Scientist: The target is a Mn2+-dependent serine/threonine protein kinase from Psychrilyobacter, possibly just one domain of it.

Target sequence: MQIVVKQKDSTVLYDEKNKLYIKEFHPKFEQKLKYFFRFRKYPGENFYFVAQTLKKIGINVPEIVEYSKYKVVTKDIQGVVLREYLEKDNSVLKDFLDIIVKILKNKIYYSDFNTKNFIVKGREIFVIDLEGYKVGRLAFKTKKELHNRLKKALRNDDWVSYIEERL

Starting minibinder sequence: GKASLSAKLARALRRARREYEESDGDDNFTYEGAVAKAWFIVLLKSGHPEAQRLKEEFQRVDATDDEEAAERLREKIKRLQRRLTQ

Backbone model:
Amino acid sequence: MQIVVKQKDSTVLYDEKNKLYIKEFHPKFEQKLKYFFRFRKYPGENFYFVAQTLKKIGINVPEIVEYSKYKVVTKDIQGVVLREYLEKDNSVLKDFLDIIVKILKNKIYYSDFNTKNFIVKGREIFVIDLEGYKVGRLAFKTKKELHNRLKKALRNDDWVSYIEERL
Amino acid sequence: GKASLSAKLARALRRARREYEESDGDDNFTYEGAVAKAWFIVLLKSGHPEAQRLKEEFQRVDATDDEEAAERLREKIKRLQRRLTQ
Repeated sequence: MQIVVKQKDSTVLYDEKNKLYIKEFHPKFEQKLKYFFRFRKYPGENFYFVAQTLKKIGINVPEIVEYSKYKVVTKDIQGVVLREYLEKDNSVLKDFLDIIVKILKNKIYYSDFNTKNFIVKGREIFVIDLEGYKVGRLAFKTKKELHNRLKKALRNDDWVSYIEERL
Repeated sequence: GKASLSAKLARALRRARREYEESDGDDNFTYEGAVAKAWFIVLLKSGHPEAQRLKEEFQRVDATDDEEAAERLREKIKRLQRRLTQ
């Protein structure tokens, strides 16, 4: 088992034998209190909740093997990160942008719709790293805030325009 | 002083209410929970001995999936809050 990503509040491990991604969350004390007093769902539980919500609207998500308050285990999709896929085959671009439109129209918000957070397998696009998604009407305060987030994440004004014209 | 603590709690409670109202109701959090959290943080920052002990219990409970232990701890924190505001 090897460490794939180590961030401030999380670690991702890969189990090569079983082809599983294991994400462990290490929030700080005050953030743990937010979960404990139910201000927010625990990150593993939110991952599961968002995954089920996205499935209901026809968006592909990883298969969850297990989850808990601070852990989620998913099967490796065994695909290619969208950022790398688009360098070789631009044909899925419209599908990617349409997925973002669908997510946003369903009041599901995320601050980083970066192509590194999506996987392509068999021309199907999967959304990954779901613990950071929010379900609800107040994830962004203004159109300007959403615009700035999309611009930063996508780094392509035409892609941002495509999305905004369809919201 | 007590008035200073009371002012800090009032500010924290207003913040907790705003966060509760902005949650859009898709989480199972309660206003009572928001109040308990705000009060507990204020007591911890003031160095209250019983709050410090409850923080240690929290770390043990949070490492488990024992919801009954979690609920008992929430009640202990709420009881401490009620005792100190009378």

Colleague: Nothing here is measured; every structure and outcome comes from a prediction model.

Scientist: Binder F58, in helix 3, rests against the target's F29, K32, L33 and F36. What is your verdict on F58M: a help, a hindrance or neither?

Colleague: A predicted hindrance. Methionine keeps target F29 and F36 but loses K32 and L33, and binder D62 loses its salt bridge to target K32. The flexible chain probably covers this hydrophobic patch less fully than the ring. The starting design remains the parent, meaning the best so far.

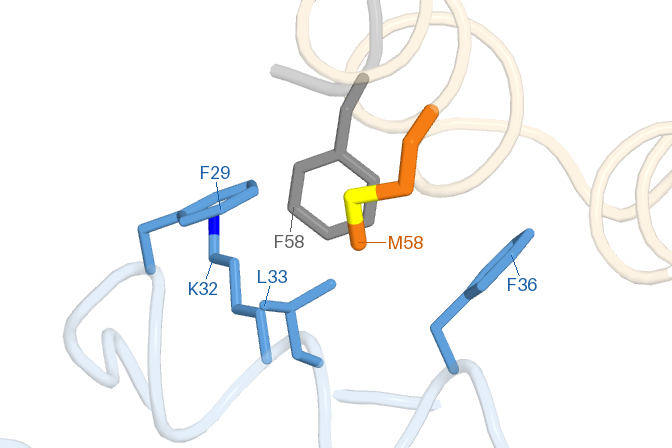
F58M beside target F29, K32, L33 and F36, with the old side chain gray, the new one orange and target residues blue. The close-ups each come from a single predicted structure, whose polar contacts are dashed; the discussion ignores those that don't recur across predictions.

Scientist: Binder G33, in helix 2, only grazes target F37 and F39. Can I order G33K without worrying about losing binding?

Colleague: Yes, predicted binding holds steady. Lysine reaches target F37, but its positive charge near target R38 may offset that gain. We keep the parent.

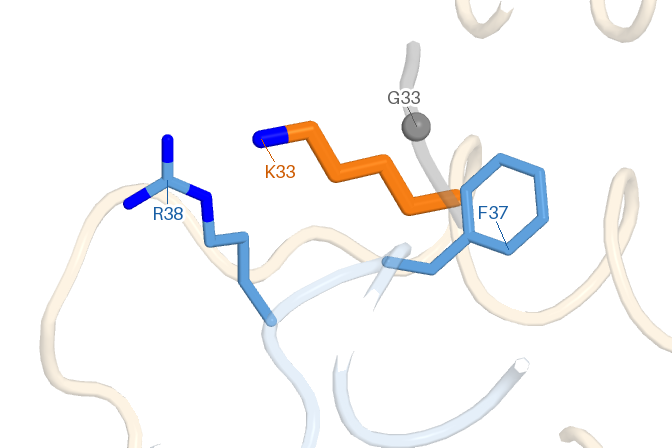
G33K with target F37 and R38.

Scientist: Back to binder F58 and its hydrophobic patch. State whether F58I is favourable or unfavourable.

Colleague: Neither; it is predicted to be neutral and is not adopted. Isoleucine holds target F29, L33 and F36 together, which may be why it does better than methionine. Binder D62's salt bridge to target K32 disappears here too, so that loss alone is unlikely to explain the methionine result.

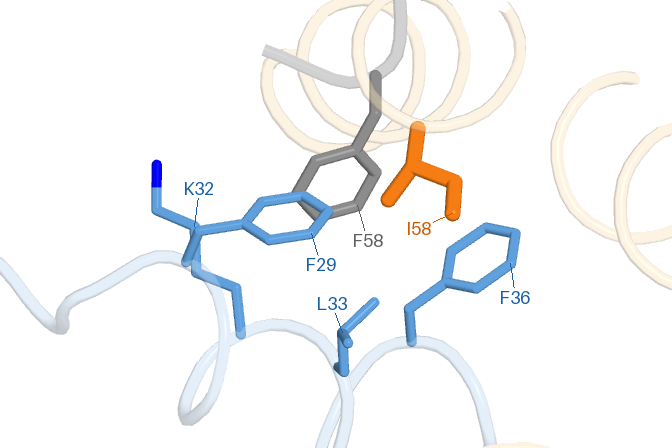
F58I with target F29, K32, L33 and F36.

Scientist: Binder E22, in helix 1, has no lasting contact with the target. Is E22Q harmful or helpful?

Colleague: Neither, by the prediction. Glutamine just brushes target R137, so the charge removed was probably contributing little. The parent stays.

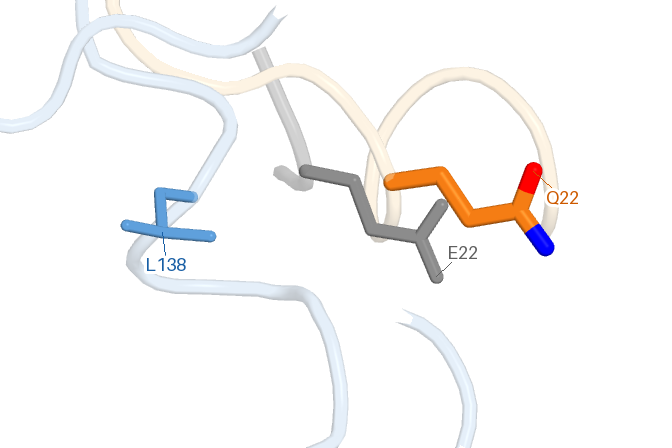
E22Q with target L138.

Scientist: Take binder G33 again, at the fringe of target F37 and F39. Rank G33M against the parent: which binds more strongly?

Colleague: The variant is predicted to be stronger, and it becomes the parent. Methionine lies against target F37 and R38. Like lysine, it is long enough to reach the aromatic ring, but it probably gains by doing so without bringing a positive charge near the arginine.

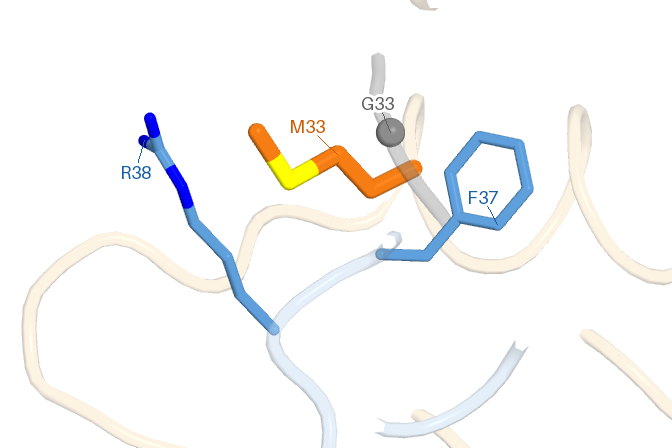
G33M with target F37 and R38.

Scientist: Binder A70, in helix 4, is only lightly in touch with target F36. Your verdict on A70M?

Colleague: A hindrance in the model, so alanine stays. Methionine does settle against target F36, and binder D62 gains a salt bridge to target K69, while binder D24 loses one to target K134. These contacts don't clearly explain the drop.

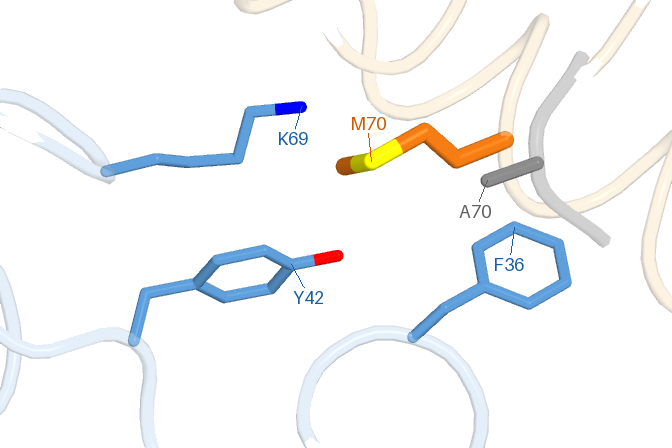
A70M with target F36, Y42 and K69.

Scientist: Binder A16, in helix 1, makes no steady contact with the target. Can I order A16G without losing binding?

Colleague: Yes, binding is expected to hold. Glycine makes no steady contact either, and any cost to the helix does not show. The parent is unchanged.

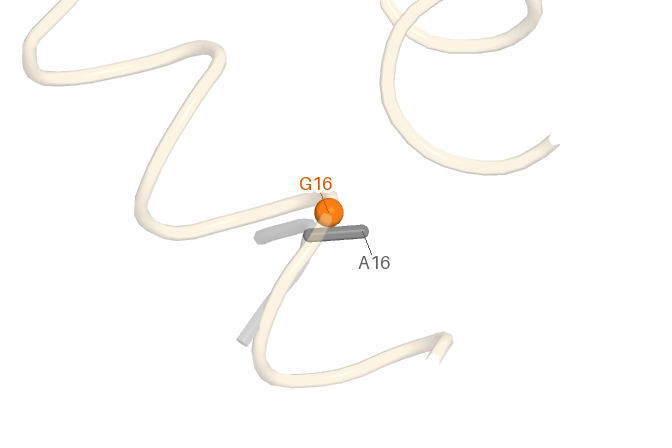
A16G, with no target residue near enough to draw.

Scientist: Binder K37, in helix 2, lies against target L33, K34, F37 and F39. Is K37A favourable or unfavourable?

Colleague: Unfavourable, as modelled, so we keep lysine. Alanine retains target F37 and F39 but cannot reach L33 or K34, and new contacts elsewhere do not compensate. Lysine's long hydrocarbon stem probably serves as a hydrophobic filler here.

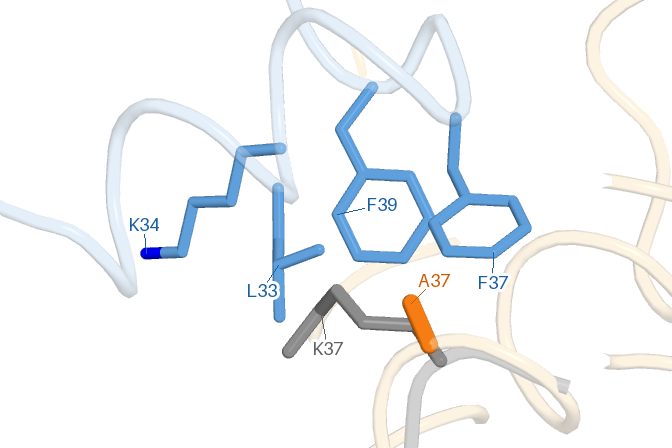
K37A with target L33, K34, F37 and F39.

Scientist: Binder L44, further along helix 2, touches target F29. Is L44A harmful or helpful?

Colleague: Neither, according to the model, and it is not carried forward. Alanine still meets target F29, and binder F40 now touches that ring too, perhaps making up for the smaller side chain.

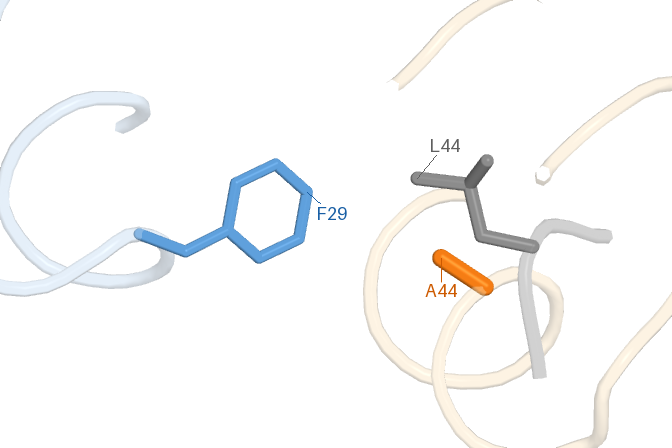
L44A with target F29.

Scientist: Now A16G+S23D+G25H+F29L. Binder A16 is clear of the target, and the rest sit in the loop before helix 2. Binder S23 skims target F39 and R137, binder G25 makes a backbone hydrogen bond with target F39, and the binder's own F29 leans on target R38 and F39. Which binds more strongly, variant or parent?

Colleague: The variant, by prediction, and it becomes the parent with all four substitutions. In the binder, D23 forms a salt bridge with target R137, H25 rests against target F39 and R137, L29 keeps the old ring's partners, and G16 stays out of contact. The backbone bond to target F39 now comes from binder D26, and the backbone of binder D24 bonds to target R40.

Scientist: Which substitution is responsible?

Colleague: We can't single one out. A16G was neutral alone, so the likelier source is the loop as a whole, fitting better against this basic and aromatic surface.

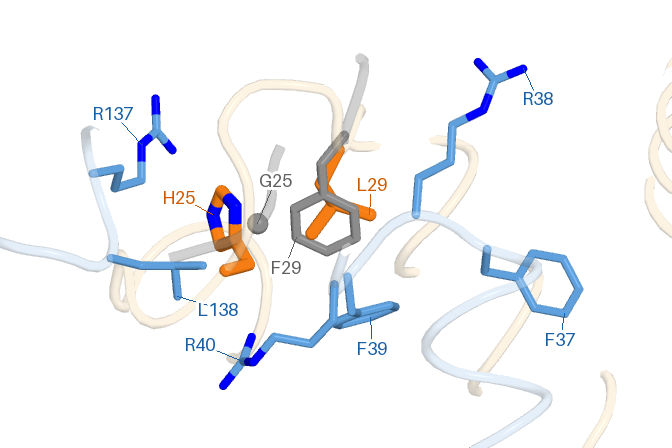
G25H and F29L with target F37, R38, F39, R40, R137 and L138.

Scientist: Binder F58 still spans target F29, K32, L33 and F36. Is F58Q a help, a hindrance or neither?

Colleague: A computed hindrance, so phenylalanine stays. Glutamine keeps target L33 and F36 but lets go of F29 and K32, and its polar amide probably suits the patch poorly. Taken with methionine and isoleucine, this suggests the position needs to cover target F29, L33 and F36 at once.

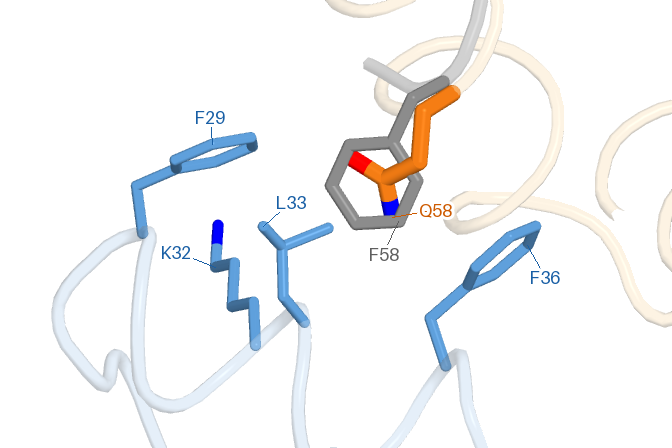
F58Q with target F29, K32, L33 and F36.

Scientist: Consider M33D+K37A+E57Q+I77L. Binder M33 and, from helix 4, I77 both touch target F37. Binder K37 spans target L33, K34, F37 and F39, while binder E57 in helix 3 has no steady contact. Can I order it without worry?

Colleague: No, predicted binding drops sharply, and we keep the parent. Binder D33 gains a salt bridge to target R38 but puts a charge against target F37, and binder A37 again loses target L33 and K34. Binder L77 still touches target F37, and binder Q57 stays clear. Weakening the hydrophobic cover at both 33 and 37 is a plausible cause, though the blame can't be divided.

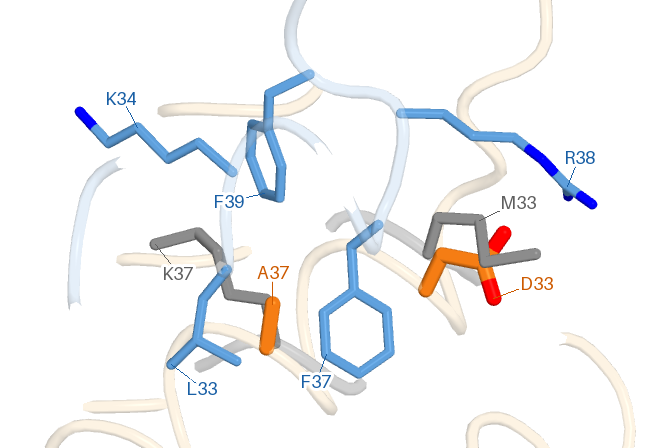
K37A and M33D with target L33, K34, F37, R38 and F39.

Scientist: What about K37R+A70D+L73K+I77T? Binder K37 has those same partners. Along the binder's helix 4, A70 grazes target F36, L73 sits against it, and I77 meets target F37. Favourable or unfavourable?

Colleague: Strongly unfavourable in the prediction, so the parent stands. The model cannot place this variant reliably, leaving no contacts to interpret. Charged and polar groups facing target F36 and F37 probably spoil a hydrophobic surface, but we can't judge any one substitution, including the arginine.

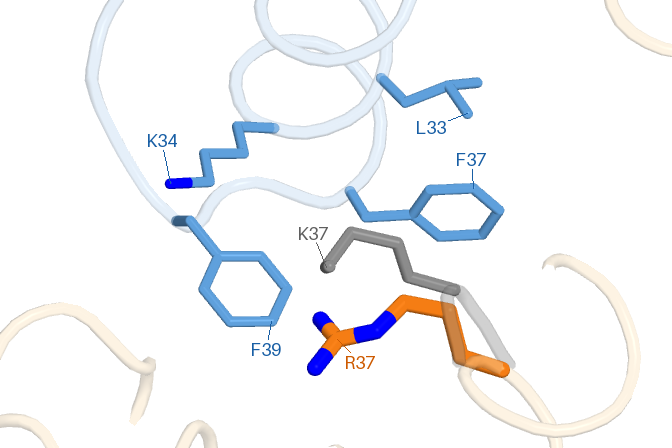
K37R with target L33, K34, F37 and F39, the variant laid onto the parent's pose.

Scientist: In this parent, with its altered loop, binder K37 still reaches target L33, K34, F37 and F39. Is K37A alone harmful or helpful?

Colleague: Harmful, the model says, and lysine stays. Alanine once more loses target L33 and K34, supporting the idea that reach matters. The drop is smaller than with M33D+K37A+E57Q+I77L, so the other substitutions there probably added a cost.

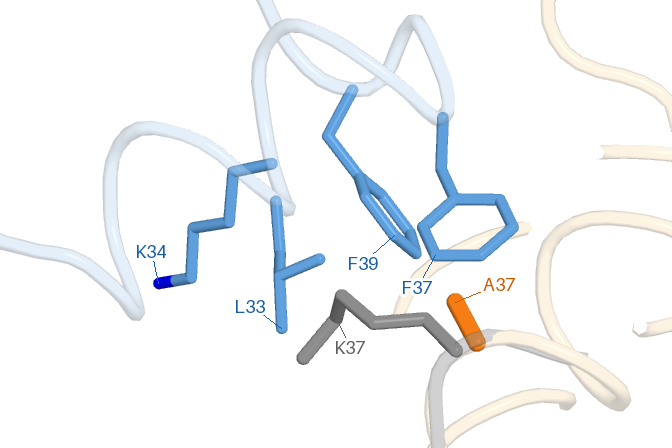
K37A with target L33, K34, F37 and F39.

Scientist: Binder N28, in the loop, makes only glancing contact with target R38. How does N28R rank against the parent?

Colleague: Their predicted binding looks equivalent, so the parent is retained. Arginine lies along target R38 but brings its charge close to both R38 and K41 of the target. The added contact and the repulsion may cancel.

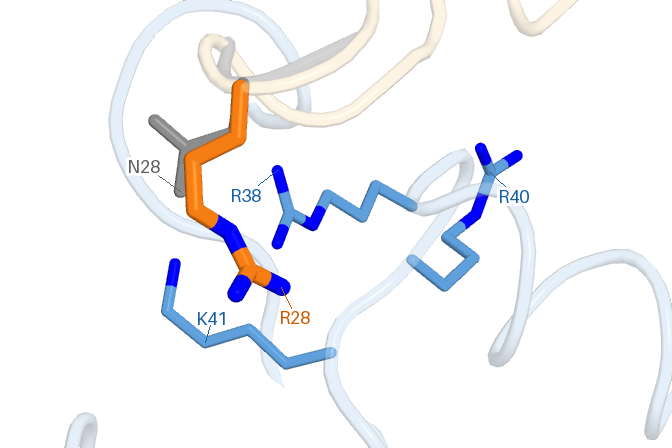
N28R with target R38, R40 and K41.

Scientist: Binder D23 sits against target R137 and forms a salt bridge with it. Your verdict on D23E?

Colleague: Neither help nor hindrance in the model, and aspartate stays. Glutamate has no steady target contact, while binder D24 swaps its salt bridge from target R40 to target K141. The bridge from position 23 therefore seems dispensable, perhaps because the acidic loop has other basic partners nearby.

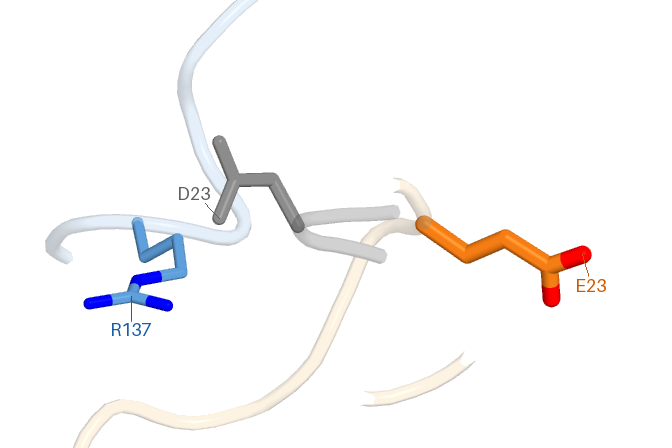
D23E with target R137.

Scientist: Take D23S+D65N+A70M+L73V. Binder D23 pairs with target R137, and binder D65, in the loop before helix 4, brushes target K69. Binder A70 skims target F36, and binder L73 rests on it. Can I order this without losing binding?

Colleague: No, binding is expected to fall, so we stay with the parent. Binder S23 loses target R137, and binder N65 still only brushes target K69. Binder M70 meets target F36 and K69, binder V73 keeps target F36, and binder E67 loses a salt bridge to target R38. A70M was unfavourable alone in an earlier parent and may contribute, but this variant doesn't isolate it.

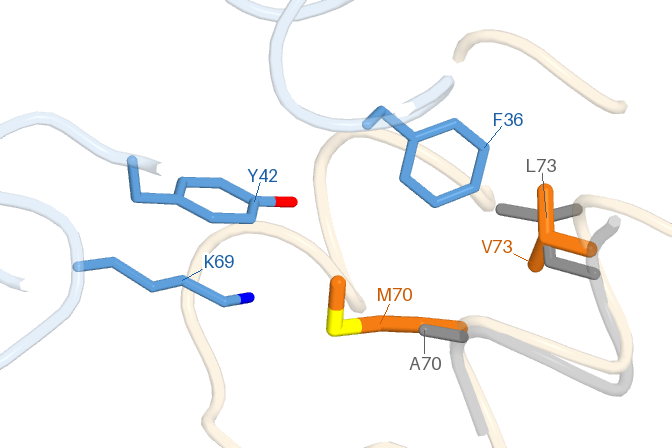
A70M and L73V with target F36, Y42 and K69.

Scientist: And E19D+Y20S+F58D+R74F? In the binder's helix 1, E19 touches target F39 and Y20 grazes target R137. Binder F58 covers target F29, K32, L33 and F36. Binder R74, in helix 4, lies on target F36 and hydrogen-bonds to its backbone, despite being near target R38. Favourable or unfavourable?

Colleague: Very unfavourable, as predicted, and it is not adopted. No dependable bound arrangement emerges. Aspartate at 58 would put a charge into the hydrophobic patch, and phenylalanine at 74 cannot make arginine's hydrogen bond. Either could matter, as could the helix 1 changes.

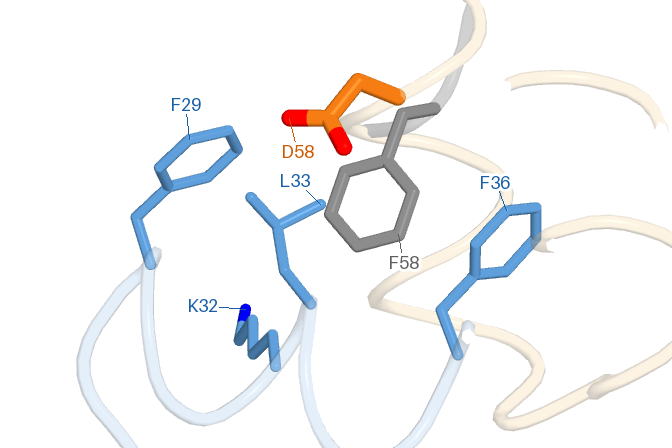
F58D with target F29, K32, L33 and F36, the variant laid onto the parent's pose.

Scientist: Which design is best overall?

Colleague: The one carrying G33M and then A16G+S23D+G25H+F29L. It is predicted to bind better than the starting design, and its interface is modelled with confidence.

Its sequence: GKASLSAKLARALRRGRREYEEDDHDDNLTYEMAVAKAWFIVLLKSGHPEAQRLKEEFQRVDATDDEEAAERLREKIKRLQRRLTQ

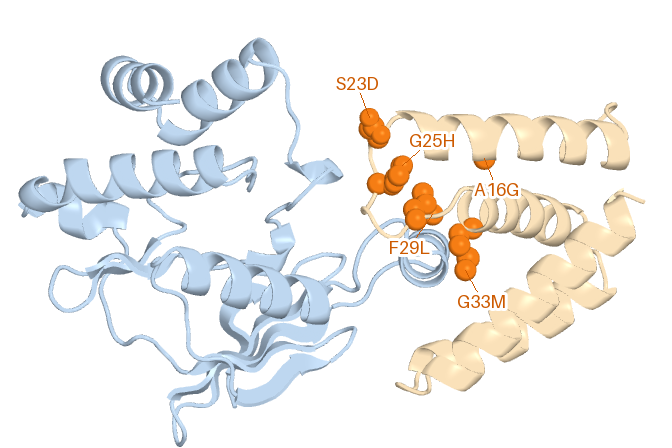
The final complex, with the target pale blue, the binder pale orange and side chains that differ from the start as orange spheres.

Scientist: So what does this target want from a binder?

Colleague: The predictions favour hydrophobic cover over the target's F29, L33, F36, F37 and F39. On the binder, that means phenylalanine or isoleucine at 58, a long side chain such as lysine at 37, and methionine at 33. Binder F40, I41, L73 and I77 complete that surface, and binder R74 bonds to the backbone of target F36, though none of these was changed alone. Binder position 44 tolerates alanine.

Around that core, they favour an acidic binder loop, with D23, H25 and L29 adopted together, facing the target's R38, F39, R40, K41 and R137. Individual salt bridges seem less decisive than the hydrophobic fit.

They argue against methionine or glutamine at binder position 58, alanine at 37 and methionine at 70, and against combinations that turn charged or polar side chains toward the target's exposed phenylalanines.